# Mutating a minibinder against a Sphingomonas PDZ domain-containing protein

The target was a PDZ domain-containing protein from Sphingomonas.

Target sequence: MRPPAADGTVPGTTAAPTAAPPASGQGVAISQLRQDIGFIPRLEGGRLSGLVVRPIGSGAAFRAAGLREGDIITALGGRPVTGPGDIDRLATDFAQGGSLSITVERGDQTLPLSLQIAASKP

Starting binder sequence: SREELEEYYEDIKEFLEENAKDEIKKEKKEQVEKYEKELLQNPKLLMSFISFFMMDPDFREFLKKKR

The predicted pose of the binder on its target:
């Protein structure tokens, strides 16, 4: 007898659990990063020196990256940030998924963070 | 165009005054005021600055309401 799928999941199938998305191994979609993290450019001497971050939307990707409000991203994927193209390039660079390294300044310290990025996109 | 970039810059200033939380709003406003001269004299830098806000869904909603 086939069970009804009242919950939107079926028995005997890998039901997508509502397990928190705490960098579980699925990773975060690049589109979710753009939706959950606000980037405010920090300018020094006529050039971009970093990105001040804030949580927006659900904030899930912001928290999964280990970010705090007011952190300043200085490097993404081991490259210093130079403009919005660095964010756009993440979709290409992590199309196969992977671990995104994020270097932040928090107060007077530099911290290495990492975030798992989900493979592929439609 | 330069005129278009300056219009977006003014929209960004208005957005920051109206929509950012107090703590972040204060820091952003101080940064914008500090670097305004450099931004207006450097179109590449200004374009990059605007592009970050164009990626922000809250700013995009702000622009839709303004029109």
């Amino acid at each position: 007898m086939r069970p009804p799928a009242a919950d939107g999941t079926v028995p005997g199938t890998t039901a997508a659990p509502t397990a928190a998305p705490p960098a579980s191994g699925q990773g975060v979609a690049i589109s979710q990063l753009r939706q959950d993290i606000g980037f405010i450019p920090r300018l020094e001497g006529g050039r971009l020196s970093g990105l001040v971050v804030r949580p927006i939307g659900s904030g899930a990707a912001f928290r999964a990256a280990g970010l705090r409000e007011g952190d300043i991203i200085t490097a993404l994927g081991g490259r210093p940030v130079t403009g919005p193209g660095d964010i756009d390039r993440l979709a290409t660079d992590f199309a196969q998924g992977g671990s995104l390294s994020i270097t932040v300044e928090r107060g007077d310290q530099t911290l290495p963070l990492s975030l798992q990025i989900a493979a592929s996109k439609p | 165009s330069r005129e278009e970039l300056e219009e977006y810059y003014e929209d960004i200033k208005e957005f920051l005054e109206e929509n950012a939380k107090d703590e972040i709003k204060k820091e952003k406003k101080e940064q914008v005021e500090k670097y305004e001269k450099e931004l207006l004299q450097n179109p590449k830098l200004l374009m990059s600055f605007i592009s970050f806000f164009m990626m922000d869904p809250d700013f995009r909603e702000f622009l839709k309401k303004k029109r």

Every structure and effect on binding described here came from computation, not experiment.

## K28T

K28, in the binder's second helix, lay against target I40. The prediction for K28T was a large gain in affinity, making it the best design so far. Threonine kept the contact, and binder I24 joined it there, while contacts shifted elsewhere. A short, branched side chain probably suited this hydrophobic spot better than a long, charged one.

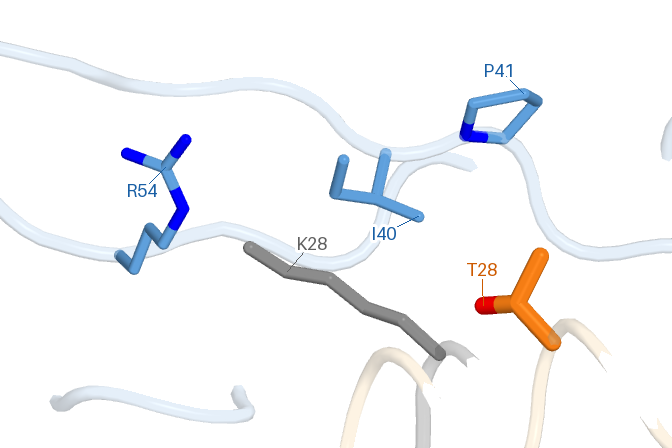
K28T, with the old side chain gray, the new one orange, and target I40, P41 and R54 blue. The close-ups each come from a single predicted structure, whose polar contacts are dashed; the text goes by what most predictions agree on, which may be fewer bonds.

## Q31H+E38R+D56E

In helix 2, binder Q31 touched target R42 and L43, hydrogen-bonding to the latter's backbone, while E38 met target G46. Binder loop residue D56 formed a salt bridge with target R54. With all three mutated, the modelled grip was far worse. H31 lost the hydrogen bond and most of its packing, whereas R38 and E56 kept their partners. That suggested Q31H as a cause, without isolating it.

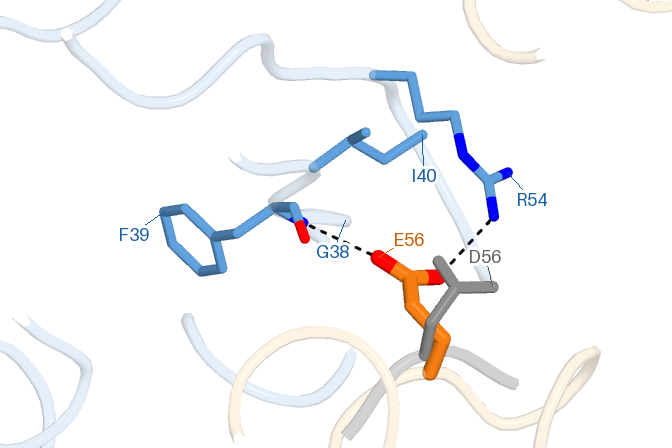
D56E beside target G38, F39, I40 and R54.

## Y35K

Y35, in binder helix 2, covered target L43 through G46 and hydrogen-bonded to the backbone of G45. Computed against the best design so far, Y35K was strongly negative for binding. Lysine reached only target L43, apparently unable to replace the broad ring and its hydroxyl.

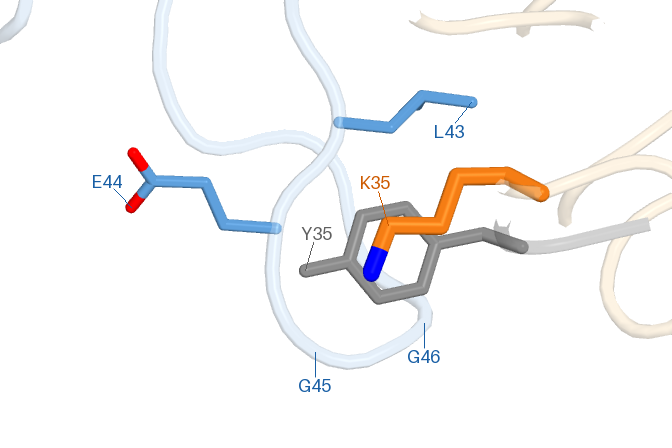
Y35K beside target L43, E44, G45 and G46.

## E38G+S51Q+F53M

Binder E38 touched target G46; in helix 3, S51 met target P84, and F53 met target I40 and P41. Together, these mutations were expected to make binding much weaker. Glycine made no lasting contact, glutamine retained P84, and methionine kept only P41. Binder Q31 also lost its hydrogen bond, so several losses may have added up.

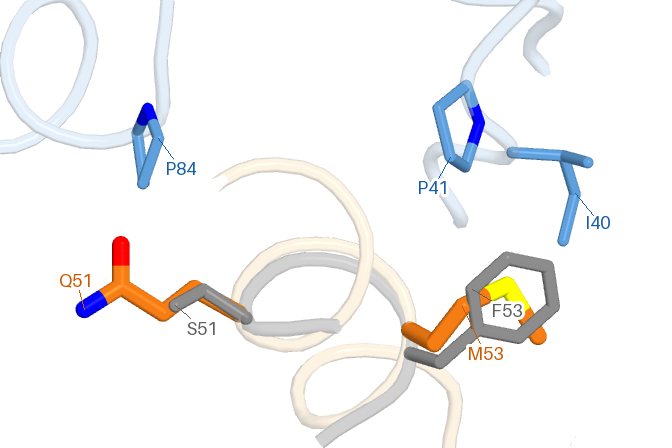
F53M and S51Q beside target I40, P41 and P84.

## L45V+F52D+F53Y

In binder helix 3, L45 touched target R47 and L48, F52 sat among target P41, L48, L51, G83 and P84, and F53 met target I40 and P41. The calculation pointed to a large loss in affinity. The variant could not be placed reliably on the target. Burying aspartate in a hydrophobic patch was a plausible cause, though not tested alone.

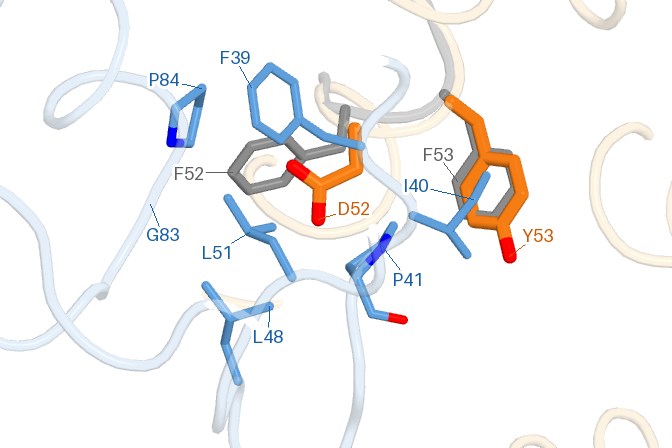
F52D and F53Y overlaid on the earlier design's pose, with target F39, I40, P41, L48, L51, G83 and P84.

## M55F

M55, in binder helix 3, only grazed target I87. With M55F, the binder was predicted to grip the target worse. The ring brushed target R34 instead, and binder S48 gained contact with target P84. The added bulk seemingly found no snug site.

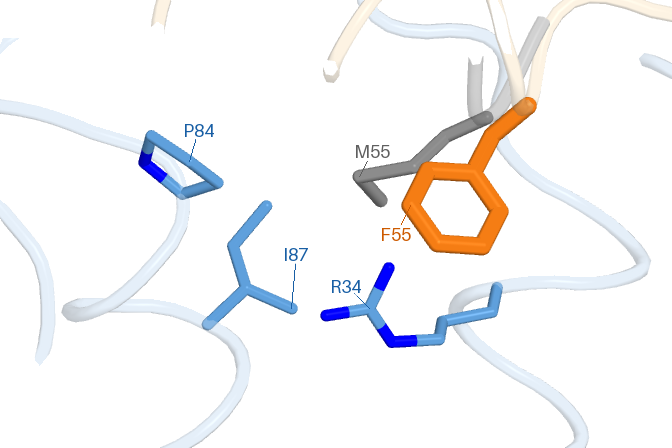
M55F beside target R34, P84 and I87.

## D58S

D58, in binder helix 4, formed a salt bridge with target R54. Relative to the best design so far, the computed effect of D58S was strongly unfavorable. Serine held no stable contact, and binder F53 slipped off target I40. Losing the charge pair was the likeliest explanation.

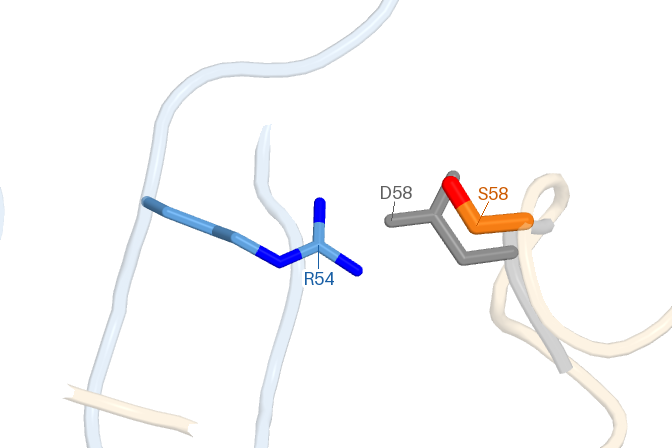
D58S beside target R54.

## P57L

P57, in binder helix 4, rested on target I56. Adding P57L was expected to weaken binding greatly. Leucine touched the same residue, so the contacts did not explain the result. Proline's rigidity may have helped position the neighboring aspartates.

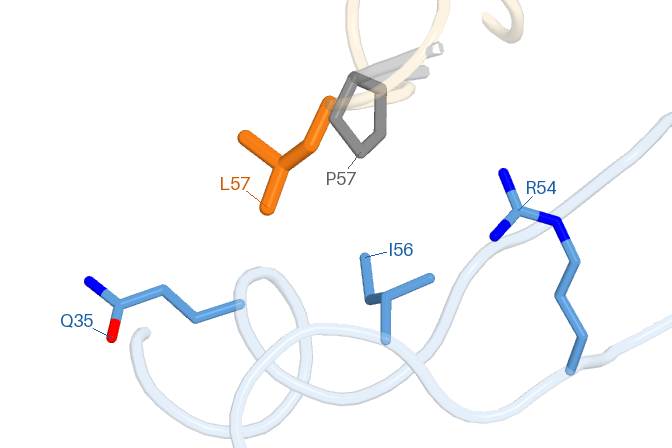
P57L beside target Q35, R54 and I56.

## K25W

K25, in binder helix 2, held its positive charge near target R54. The prediction for K25W was a gain in affinity, and it joined K28T in the best design so far. Tryptophan settled against target I40, although binder F53 lost its contact there. Relief of repulsion and new hydrophobic packing probably both helped.

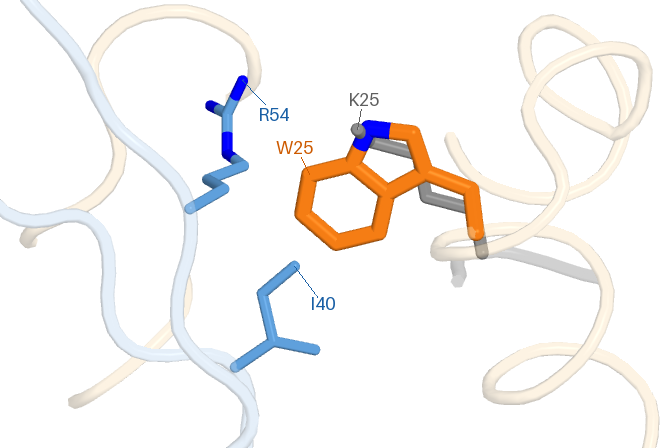
K25W beside target I40 and R54.

## E38Y+M55V+D58G

Binder E38 touched target G46, M55 now skimmed target F39, and D58 paired with target R54. With these mutations, the modelled binder held on far less well. Tyrosine kept its partner, but neither valine nor glycine had a consistent one. The broken salt bridge echoed D58S, though the other mutations may have contributed.

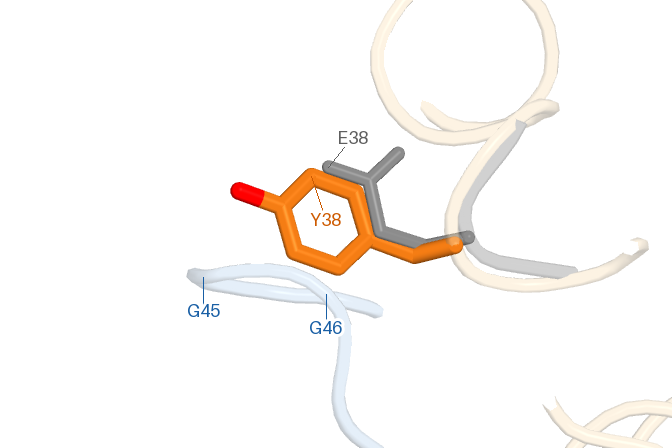
E38Y beside target G45 and G46.

## F49Y

F49, in binder helix 3, lay across target P41 and L43. Computed against the best design so far, F49Y was about flat for binding and was not kept. Tyrosine made the same contacts, suggesting that its hydroxyl was tolerated but added little.

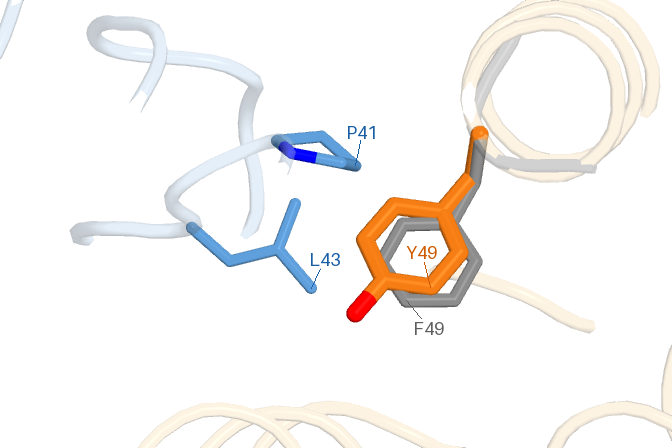
F49Y beside target P41 and L43.

## F52Y

Binder F52 nestled among target F39, P41, L48, L51, G83 and P84. Adding F52Y was predicted to make binding weaker. Tyrosine hydrogen-bonded to the backbone of target G83 but lost target L48. The bond perhaps failed to repay the cost of placing a hydroxyl in nonpolar surroundings.

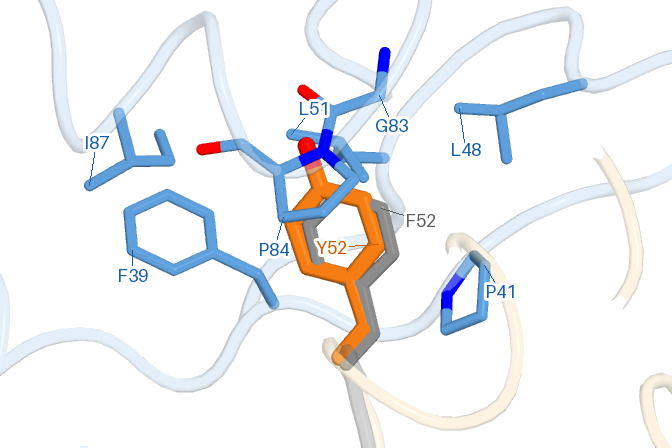
F52Y beside target F39, P41, L48, L51, G83, P84 and I87.

## I24T+W25Y+Q31E

In binder helix 2, I24 touched target I40, V52 and R54, W25 met target I40, and Q31 engaged target R42 and L43. The modelled outcome was a large loss in affinity. Threonine lost R54, and glutamate lost R42 while keeping the backbone bond to L43. Tyrosine retained I40 and hydrogen-bonded to R54, which apparently did not offset the reduced packing.

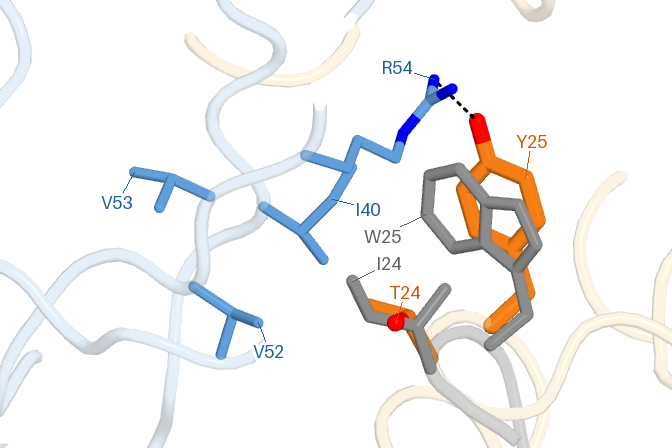
I24T and W25Y beside target I40, V52, V53 and R54.

## L45M+S48E+F52H

In binder helix 3, L45 touched target R47, S48 met target P84, and F52 occupied the hydrophobic patch. With this combination, the predicted grip was far worse. Methionine added target G46, glutamate only grazed target T82 and P84, and histidine lost target F39 and L48. Greater polarity around the patch may have been responsible.

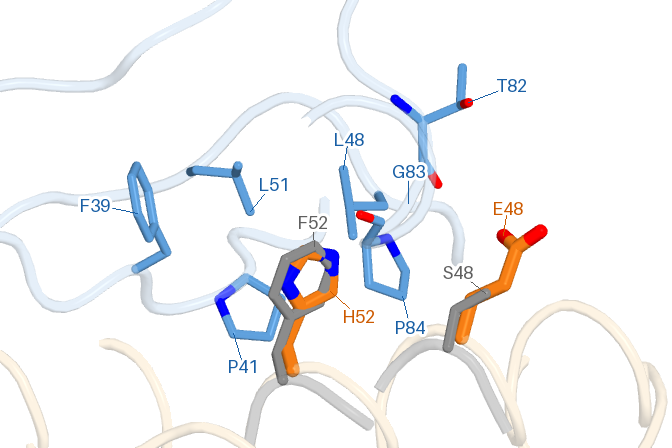
F52H and S48E beside target F39, P41, L48, L51, T82, G83 and P84.

## E33V+E38D+F52L

Binder E33, in helix 2, had no regular target partner, E38 touched target G46, and F52 filled the hydrophobic patch. Against the best design so far, the computed outcome was positive for binding, and all three mutations were kept. Valine stayed off the interface, aspartate retained G46, and leucine touched target P41, L51 and P84. Binder L45 gained target L48, and M55 gained target I87. The smaller leucine may have let helix 3 settle, but no mutation could be credited individually.

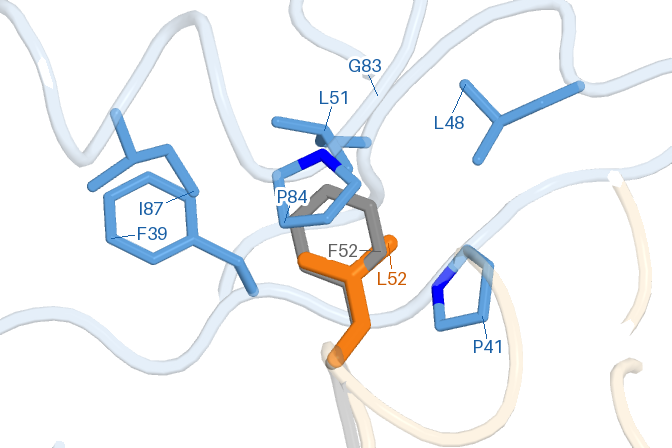
F52L beside target F39, P41, L48, L51, G83, P84 and I87.

## Y35I

Binder Y35 still spanned target L43 through G46, bonded to the G45 backbone. Introducing Y35I was expected to make binding much weaker. Like lysine, isoleucine reached only target L43, suggesting that hydrophobicity alone could not replace tyrosine's reach and hydrogen bond.

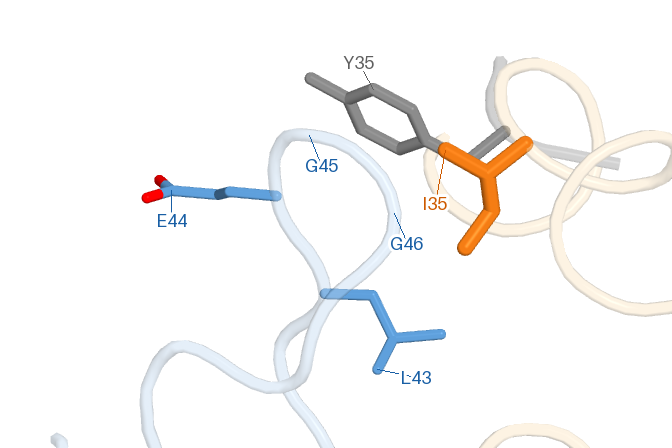
Y35I beside target L43, E44, G45 and G46.

## L45M

Binder L45 leaned on target R47 and L48. The prediction for L45M was a loss in affinity. Methionine kept both partners, so the contacts offered no explanation, although its greater flexibility might have carried a cost.

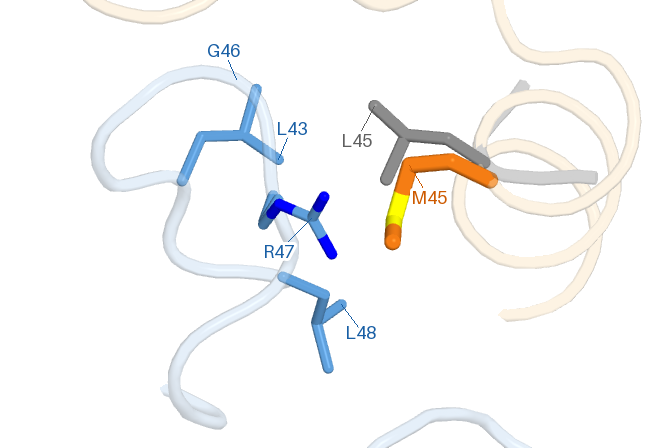
L45M beside target L43, G46, R47 and L48.

## What the target wanted from a binder

The best design overall carried K25W+K28T+E33V+E38D+F52L. It had a confidently modelled interface and was predicted to bind far better than the starting design.

Final binder sequence: SREELEEYYEDIKEFLEENAKDEIWKETKEQVVKYEKDLLQNPKLLMSFISLFMMDPDFREFLKKKR

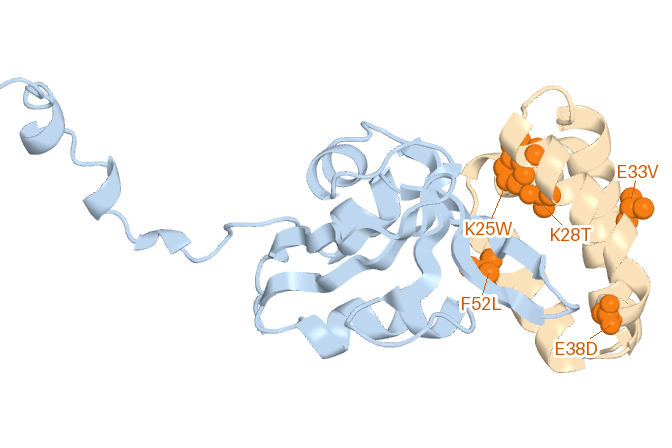
The final complex, with the target pale blue, the binder pale orange and the mutated side chains as orange spheres.

Along binder helix 2, the predictions favored uncharged packing around target I40, supplied by I24, a large aromatic at 25 and a compact threonine at 28, in preference to lysine at either of the last two. They strongly favored tyrosine at 35, covering target L43 through G46 and bonding to the backbone. Binder Q31 supplied another backbone bond, though it was only tested in combinations.

In binder helix 3, they favored leucine over methionine at 45, methionine over phenylalanine at 55, and a nonpolar side chain at 52, while accepting phenylalanine or tyrosine at 49. Beyond it, they favored P57 flanked by D56 and D58, both paired with target R54. The main things they suggested avoiding were polar groups at binder position 52, loss of the ring at 35, and removal of the proline at 57 or the negative charge at 58.